# Tuning an antibody against a Streptomyces SUKH-3 domain protein

Target, a SUKH-3 domain-containing protein from Streptomyces: MDFTSGLTPTTMAALRLAGWFPGRCVDVSSDVQSLEGQGYVPSPVTTDFLASFRGLKIGPAREDGPNFINGEPFFVDAVGVGGRHQDEASVIGSVIGGSWFPVGWWLSYSHVFMRQDGAVAAYANGLIWSLGSTPGEGLDLMVSADRPLICVHAPNGMKPWPK

Starting antibody Fv: VH: QVQLKESGPGLVAPSQSLSITCTVSGFSLTDYDVSWIRQPPGKGLEWLGVIFAQGFTFYNSAFLSRLSISKDNSKSQVFLKMNSLQTDDTAIYYCVRRRGSRMDVWGAGTTVTVSS VL: DVLMTQTPLSLPVSLGDQASISCRSSQSFSPLIADYLLEWYLQKPGQSPQLLIYKASNRFSGVPDRFSGSGSGTDFTLKINRVEAEDLGLYYCFQRGEGDSTFGGGTKLEIK

The two are predicted to dock like this:
């Protein structure tokens, strides 16, 4: 699956700097099997995403993004997130529907999940951010901060960031 | 100039609550995270928690039941609240700016003594 | 909970000596990002702590090149090539985590 079609030039540069190249395909079969055994439901989209990007530290393009400060990369690490945070995937599913598969870390404490259709969300301490309806949209946001974060769930008394 | 200034009560009785205000200048709380760290007399640094620019918080698990961190972005203030103080909560309390992967600017700290 | 073990607790030196301080994490949260989360701080007498090293090996702005950080995974080292009087004080490693961030117990660098 080609996740790079329609990416901004900035995001494409960040991918190549991280070590991505066209046709990159890492064997993720044992990772996916382990996560499936923990109750996660893989899809062709989530599996292909991990095959393309597993182990990469992607972005950021700069610390002072136009819509928020994104001074930390997206780390593609499904097993690291998934082995510890299955409850978060369930919470995302209960709030915005679908089955969510772990893909990595963002913003230190933020855990990134991907729905079976490729939608991307992040979970951090009760907040749920919608990062995009496709993997490419999620990558563009995390690399460039080119639009505001969309908070779809927040605990009482907490305000989402950014606007 | 980037600065953080802690303002606390100085002396607090056991079993009471602690409130410390961190007033920041030279940067926006919508752009940077703030951590709280304490140092008991003659002892090492102890991380208490963090409030992110995005507004969410993480706490040291040892303090989770009695610690809260909040902020008011428009007033450039971060608040530390800690309940059920004991004498071993006596410490210098610091607020610290975090930029990406580093705690780069530290406040001077405020001493809190818990004594009857 | 992550435990950060620093050794030694006290490191007496003569000026001009090389100094080496070790930090060990009780677990790595992720082999991919462990180094990214590791930092070193110095607290000089009577001062607030100051950042020396971030991402395990990156010197912060203004930190002399006699300071170097190394290591990966669970084992990290701070080295001072030629100790100067301004280097004396308490050294802390710090690892950010996804729920708990933790300082090491500290190492006092002091004159013999």
């Amino acid at each position: 699956m080609d996740f790079t079609s329609g990416l901004t030039p900035t995001t494409m540069a960040a991918l190549r700097l991280a070590g991505w190249f066209p046709g990159r395909c890492v064997d993720v079969s044992s990772d996916v099997q382990s996560l499936e055994g923990q109750g996660y439901v893989p899809s062709p989209v989530t599996t292909d995403f991990l095959a393309s990007f597993r182990g990469l530290k992607i972005g950021p393009a700069r610390e002072d993004g136009p819509n928020f400060i994104n001074g930390e990369p997206f780390f593609v690490d499904a097993v690291g997130v998934g082995g510890r945070h299955q409850d978060e995937a369930s919470v995302i599913g209960s709030v915005i529907g679908g089955s969510w598969f772990p893909v990595g870390w963002w913003l230190s404490y933020s855990h990134v999940f991907m729905r079976q259709d490729g939608a991307v969300a992040a979970y951090a301490n009760g907040l749920i951010w919608s990062l995009g309806s496709t993997p490419g949209e999620g990558l563009d946001l995390m690399v460039s901060a080119d639009r505001p974060l969309i908070c779809v769930h927040a605990p009482n008394g907490m305000k989402p960031w950014p606007k | 100039q980037v600065q953080l200034k802690e303002s606390g009560p100085g002396l607090v009785a056991p079993s009471q609550s602690l409130s410390i205000t961190c007033t920041v200048s030279g940067f926006s709380l919508t752009d940077y995270d703030v951590s709280w760290i304490r140092q008991p007399p003659g002892k090492g640094l102890e991380w208490l928690g963090v409030i992110f620019a995005q507004g969410f918080t993480f706490y040291n698990s040892a303090f989770l039941s009695r610690l809260s961190i909040s902020k008011d972005n428009s007033k450039s203030q971060v608040f530390l609240k800690m309940n059920s103080l004991q004498t071993d909560d006596t410490a210098i309390y610091y607020c610290v700016r975090r930029r990406g992967s580093r705690m780069d600017v530290w406040g001077a700290g405020t001493t809190v003594t818990v004594s009857s | 909970d992550v435990l950060m073990t620093q050794t030694p607790l006290s490191l007496p030196v003569s000026l001009g000596d090389q100094a080496s301080i070790s930090c060990r994490s009780s677990q790595s949260f992720s082999p991919l990002i462990a180094d990214y989360l590791l930092e070193w701080y110095l607290q000089k007498p009577g001062q607030s702590p100051q950042l020396l090293i971030y991402k395990a090996s990156n010197r912060f702005s203004g930190v002399p090149d006699r300071f170097s950080g190394s290591g990966s995974g669970t084992d990290f080292t701070l080295k001072i090539n030629r100790v100067e009087a301004e280097d004396l004080g308490l050294y802390y490693c710090f690892q950010r985590g996804e729920g708990d961030s933790t300082f090491g117990g500290g190492t006092k660098l002091e004159i013999k």

The site combines an aromatic stretch (Phe75, Trp105, Tyr109), a patch around Leu127 and Trp161, and charged loop residues including Glu63, Glu72 and Asp77. Antibody residues carry H: or L: for the heavy or light chain, target residues have no prefix, and numbering is sequential along each chain.

Each step is compared with the template, the best design up to that point. Every structure, gain, loss and tie here is a computational estimate, not a measurement.

## Step 1: L:Y36W

L:Tyr36, in CDR-L1, rests against Pro73 and Phe75. With tryptophan there, the predicted interaction is preserved, and the template stays. The larger ring covers the same residues, apparently adding nothing useful.

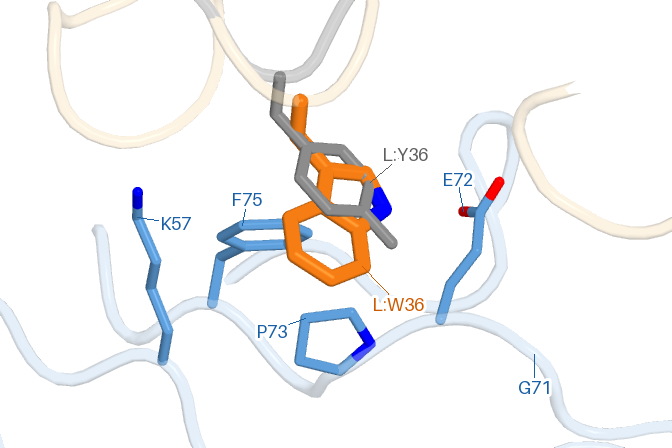
L:Y36W beside Pro73 and Phe75, with the old side chain gray, the new one orange and target residues blue. Dashes in these pictures mark polar contacts in a single prediction; the description keeps to bonds found in a majority of the models.

## Step 2: H:R99I

H:Arg99, in CDR-H3, forms a salt bridge with Glu63. Carrying isoleucine, the antibody is predicted to bind more weakly, so arginine stays. Isoleucine finds no lasting partner, and a new contact between L:Ile33 and Asp77 evidently cannot replace the charge pair.

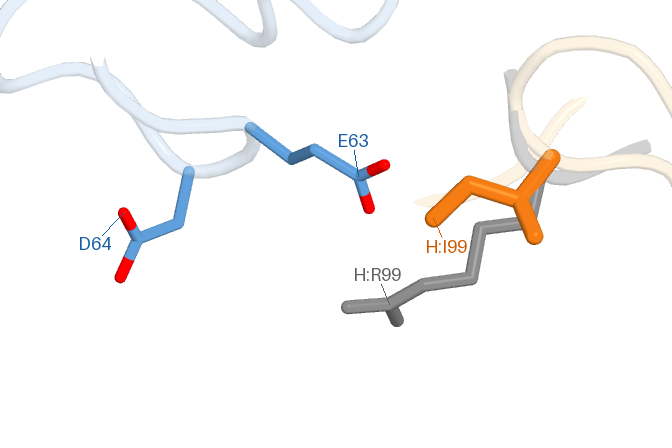
H:R99I with Glu63 and Asp64.

## Step 3: H:F56Y

H:Phe56, in CDR-H2, lies against Leu127 and Met158. The computed call for tyrosine: binding is down, and phenylalanine remains. The ring keeps Leu127 but trades Met158 for Ala124 and Trp129. Its hydroxyl may be awkward to bury in such nonpolar surroundings.

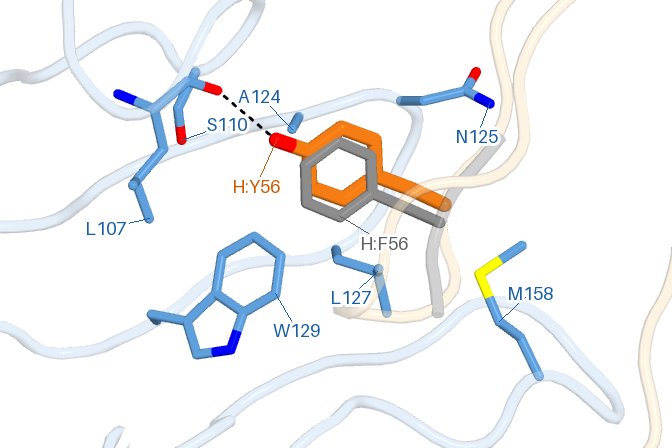
H:F56Y among Ala124, Leu127, Trp129 and Met158.

## Step 4: L:Y36K

Lysine now replaces the tyrosine on Pro73 and Phe75. This lowers predicted binding sharply and is discarded. The complex cannot be modelled with confidence, so its contacts are unknown. Since tryptophan is tolerated, the position probably needs a ring more than a flexible, charged chain.

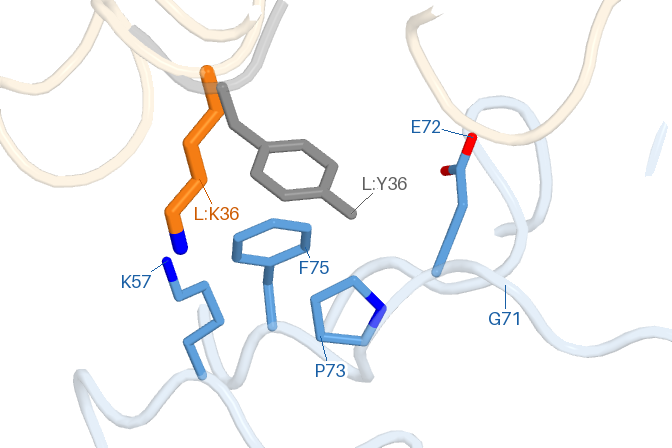
L:Y36K laid onto the earlier design's pose, near Lys57, Pro73 and Phe75.

## Step 5: H:T30D, H:A53P and H:F58K

H:Thr30, in CDR-H1, has no stable contact. In CDR-H2, H:Ala53 grazes Trp161, and H:Phe58 sits against Tyr109 and Asn125. Once all three are changed, the modelled interaction is strengthened, making this the new template.

H:Pro53 settles onto Trp161, while H:Asp30 only brushes it and H:Lys58 just reaches Asn125. Proline against an aromatic ring is a plausible benefit, but this step cannot assign credit to any one substitution.

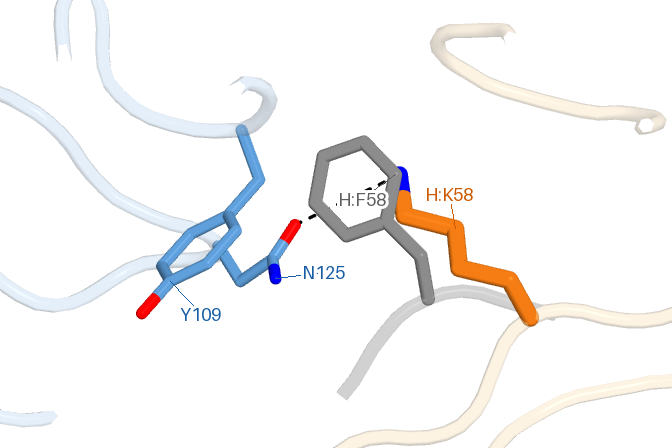
H:F58K with Tyr109 and Asn125.

## Step 6: H:D30T

This reverts H:Asp30, at the edge of Trp161, to threonine. The antibody is predicted to bind no differently, and the template keeps aspartate. Threonine makes a backbone hydrogen bond with Trp161. The tie suggests that the previous gain comes from position 53, position 58 or both.

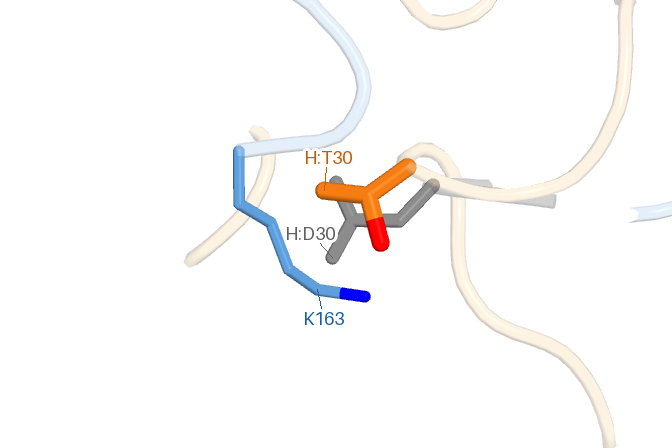
H:D30T near Lys163.

## Step 7: L:L32E

L:Leu32, in CDR-L1, nestles against Gly55 and Phe75. The prediction for glutamate: binding is down, so leucine stays. The new carboxylate sits near Asp77, probably exchanging nonpolar contact for repulsion, although L:Phe29 does pick up Arg84.

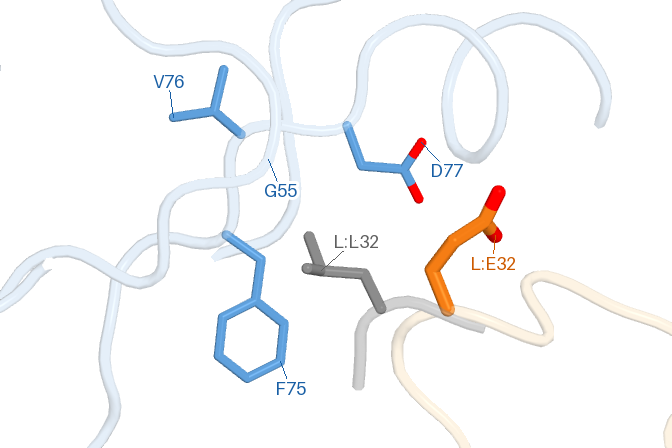
L:L32E with Gly55, Phe75 and Asp77.

## Step 8: L:L32W

The same leucine on Gly55 and Phe75 becomes tryptophan. This also lowers computed binding and is dropped. Tryptophan holds no consistent contact, and L:Tyr36 loses Phe75 while H:Ser101 meets Glu72. The bulky ring seems to unsettle the fit.

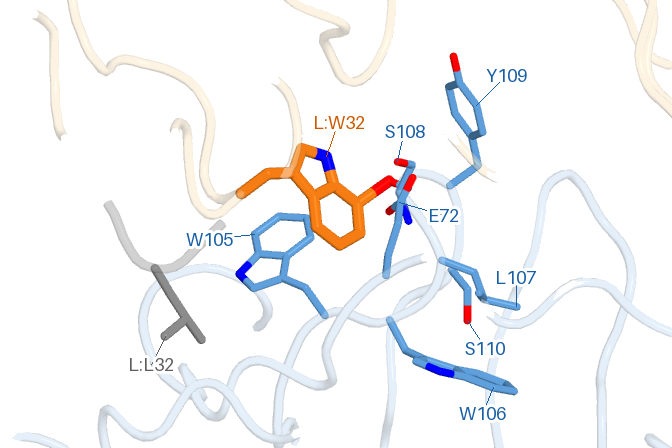
L:L32W with the old binder laid onto the new pose, showing Glu72, Trp105 and Tyr109.

## Step 9: H:Q54P

H:Gln54, in CDR-H2, leans on Leu127 and Trp161. With proline in place, the predicted interaction is strengthened, and the template is updated. Proline keeps both partners, while H:Phe56 leaves Pro155 and gains Tyr109 and Ala124. A stiffer loop may present its nonpolar face better.

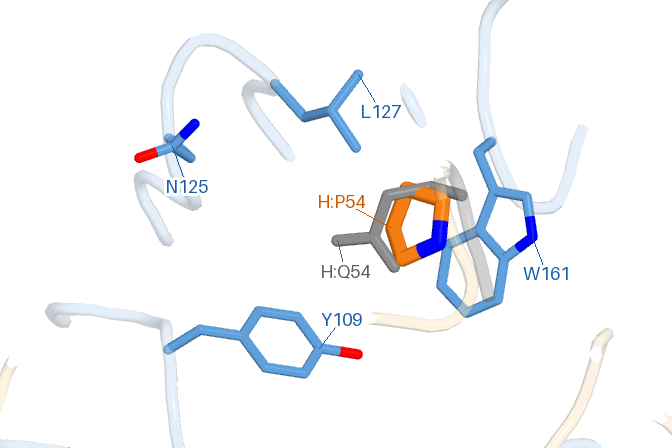
H:Q54P with Tyr109, Leu127 and Trp161.

## Step 10: H:P54R

Arginine replaces the new proline on Leu127 and Trp161. The antibody is expected to be a far weaker binder, so proline stays. No reliable binding arrangement emerges, though a long, charged side chain is plausibly a poor match for this patch.

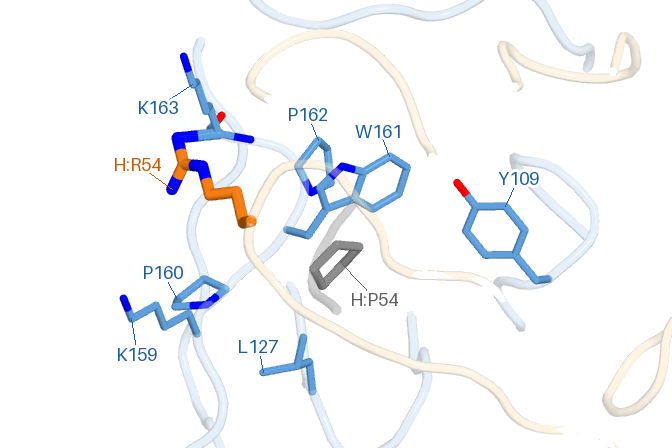
H:P54R near Leu127, Lys159 and Trp161.

## Step 11: H:P54S

Next, serine takes that spot against Leu127 and Trp161. The computed call: binding is far down, and proline again stays. Serine forms a backbone-to-backbone hydrogen bond with Lys159 but gives up the packing. H:Phe56 also loses Tyr109 and Ala124, and L:Glu98 no longer lies against His85. Being small is apparently not enough: glutamine and proline both cover the patch, and serine does not.

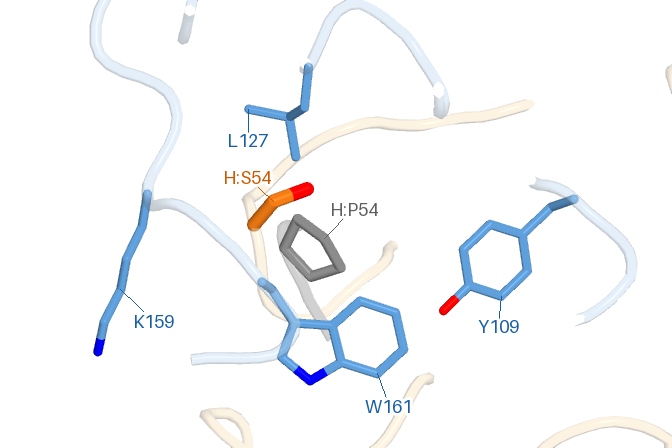
H:P54S with Leu127, Lys159 and Trp161.

## Step 12: H:F56S, H:S101Q and L:E98L

H:Phe56 now touches Tyr109, Ala124, Asn125 and Met158, while H:Ser101, in CDR-H3, skims Glu72. L:Glu98, in CDR-L3, pairs with Arg84, hydrogen-bonds to His85 and His111, and rests on His85 and Trp105. Together, the substitutions lower predicted binding steeply, and none is kept.

H:Ser56 retains only Asn125, and L:Leu98 only Trp105. H:Gln101 bonds to the Gly71 backbone and the CDR-H2 prolines reach Tyr109, but L:Leu32 loses Lys57 and Phe75. Losing the ring or the polar network could each be costly, and their effects cannot be separated.

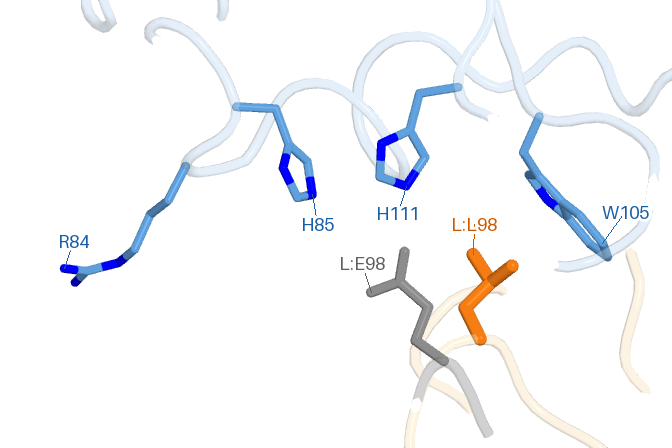
L:E98L with Arg84, His85, Trp105 and His111.

## Step 13: L:L32H

In this template, L:Leu32 contacts Gly55, Lys57 and Phe75, with a backbone hydrogen bond to Lys57. Once histidine is introduced, the modelled interaction is undermined, so leucine remains. The hydrogen bond survives and H:Pro54 gains Tyr109, but the local packing disappears. Like glutamate and tryptophan, histidine seems unable to reproduce leucine's fit.

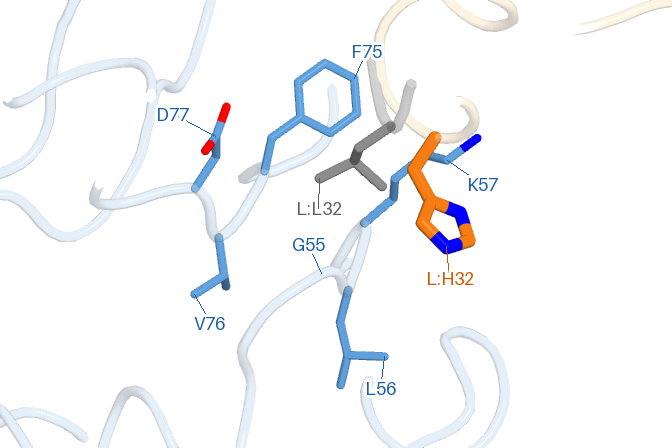
L:L32H with Gly55, Lys57 and Phe75.

## Step 14: H:T57S

H:Thr57, in CDR-H2, has no regular contact with the target. Carrying serine, the antibody is predicted to bind more strongly and becomes the template.

Serine makes no contact either. Elsewhere, H:Pro53 and H:Pro54 gain Tyr109 and L:Ser30 gains Trp105, while L:Leu32 comes off Gly55, Lys57 and Phe75. Removing a methyl group may let the loop settle differently, but direct contacts do not explain the gain.

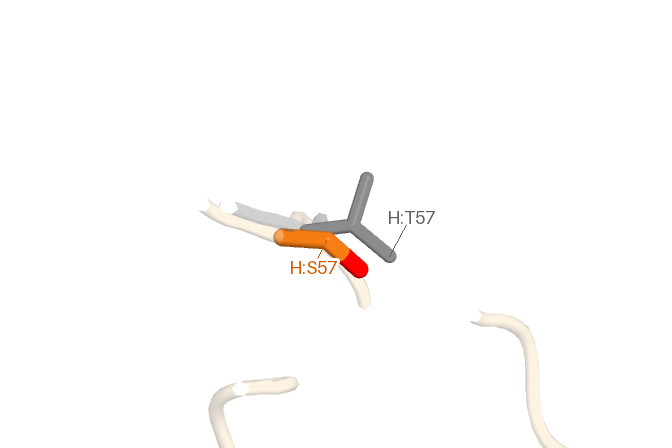
H:T57S, with no target residue close enough to draw.

## Step 15: H:D33Y, H:P53I and H:F56A

H:Asp33, in CDR-H1, grazes Ser108 and Tyr109. H:Pro53 lies on Tyr109 and Trp161, and H:Phe56 on Tyr109, Ala124 and Asn125. The predicted call for the trio: binding is far down, leaving the template unchanged.

H:Tyr33 reaches Tyr109, but positions 53, 54 and 56 all lose it. H:Ile53 keeps Trp161, H:Ala56 touches only Met158, and contacts shift in CDR-H1 and CDR-L1. Disrupted CDR-H2 packing is a likely cause, though no single substitution can be blamed.

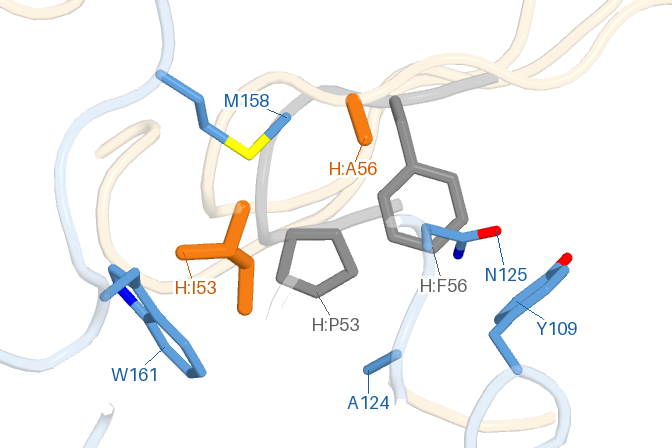
H:F56A and H:P53I with Tyr109, Ala124, Met158 and Trp161.

## Step 16: H:D33E, H:P53R and L:L32P

H:Asp33 again starts at the fringe of Ser108 and Tyr109, H:Pro53 on Tyr109 and Trp161, and L:Leu32 against Asp77. This combination keeps computed binding steady and is not adopted.

H:Glu33 barely reaches Tyr109, while H:Arg53 holds Trp161 and hydrogen-bonds to the Ile69 backbone. L:Pro32 and L:Pro31 meet Phe75, but L:Phe29 and L:Ser30 lose Trp105, and L:Ser30 loses its bond to Asp77. Gains and losses may cancel.

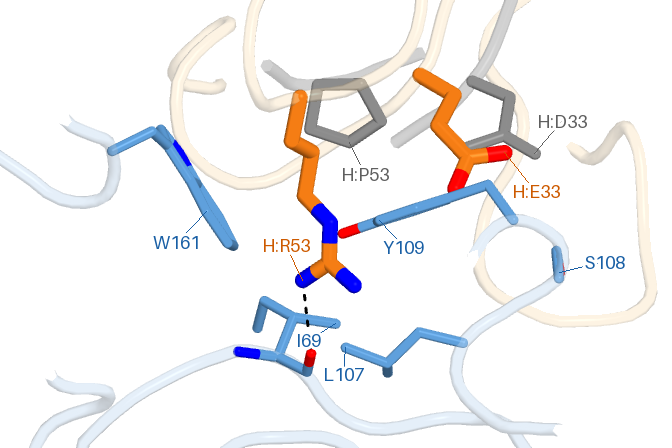
H:P53R and H:D33E with Ile69, Tyr109 and Trp161.

## Step 17: H:S101W

H:Ser101 makes a backbone hydrogen bond with Glu72. With tryptophan there, the predicted interaction is preserved, and serine is retained. The ring lies against Glu72 and Pro73, apparently an even trade for the bond.

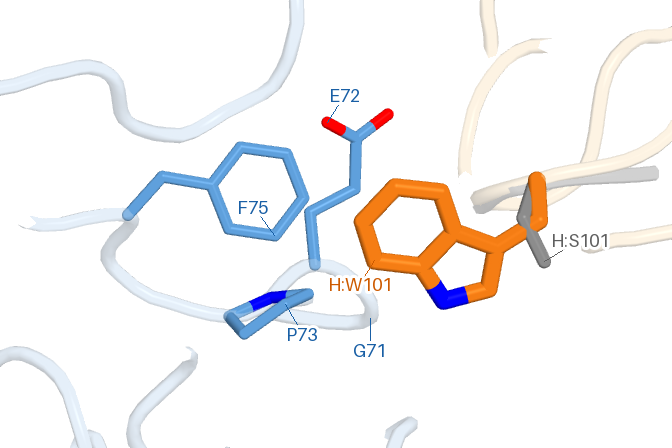
H:S101W with Glu72 and Pro73.

## The best design

The best design comes from step 14 and carries H:T30D, H:A53P, H:Q54P, H:T57S and H:F58K. It is predicted to bind far better than the starting antibody, with a confidently modelled interface.

Final sequence: VH: QVQLKESGPGLVAPSQSLSITCTVSGFSLDDYDVSWIRQPPGKGLEWLGVIFPPGFSKYNSAFLSRLSISKDNSKSQVFLKMNSLQTDDTAIYYCVRRRGSRMDVWGAGTTVTVSS VL: DVLMTQTPLSLPVSLGDQASISCRSSQSFSPLIADYLLEWYLQKPGQSPQLLIYKASNRFSGVPDRFSGSGSGTDFTLKINRVEAEDLGLYYCFQRGEGDSTFGGGTKLEIK

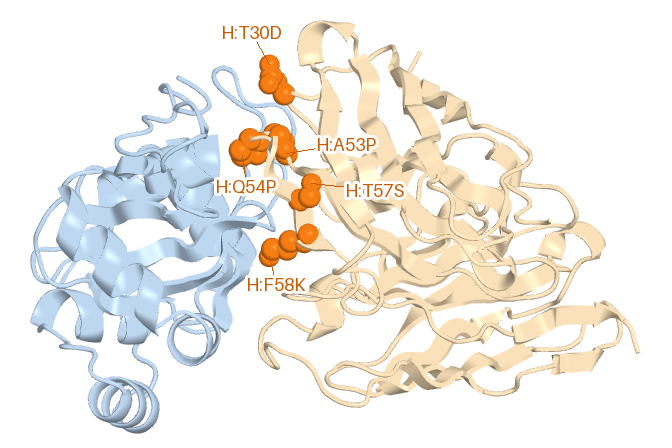
The final complex, with the target pale blue, the binder pale orange and side chains that differ from the start as orange spheres.

## What this target wants

The predictions favor a compact, nonpolar CDR-H2 face on Tyr109, Leu127 and Trp161, supplied by H:Phe52, H:Pro53, H:Pro54 and H:Phe56. Proline at H:54 and phenylalanine at H:56 have the clearest support, and serine at H:57 seems to help indirectly.

On the light chain, they favor an aromatic ring at L:36 over Pro73 and Phe75, and leucine at L:32, though its contacts vary between models. L:Ile33 adds packing on Phe75 and Trp105.

Complementary polar groups complete the modelled interface. H:Arg99 and H:Arg102 pair with Glu63, L:Arg96 pairs with Glu72, and L:Glu98 hydrogen-bonds to His85 and His111. Of these, only H:Arg99 is tested alone. H:30 and H:101 tolerate the single substitutions tried.

The predictions argue against removing H:Arg99, and against arginine or serine at H:54, tyrosine at H:56, lysine at L:36, and glutamate, tryptophan or histidine at L:32. Shrinking H:Phe56 also looks risky, although that evidence comes only from combined substitutions.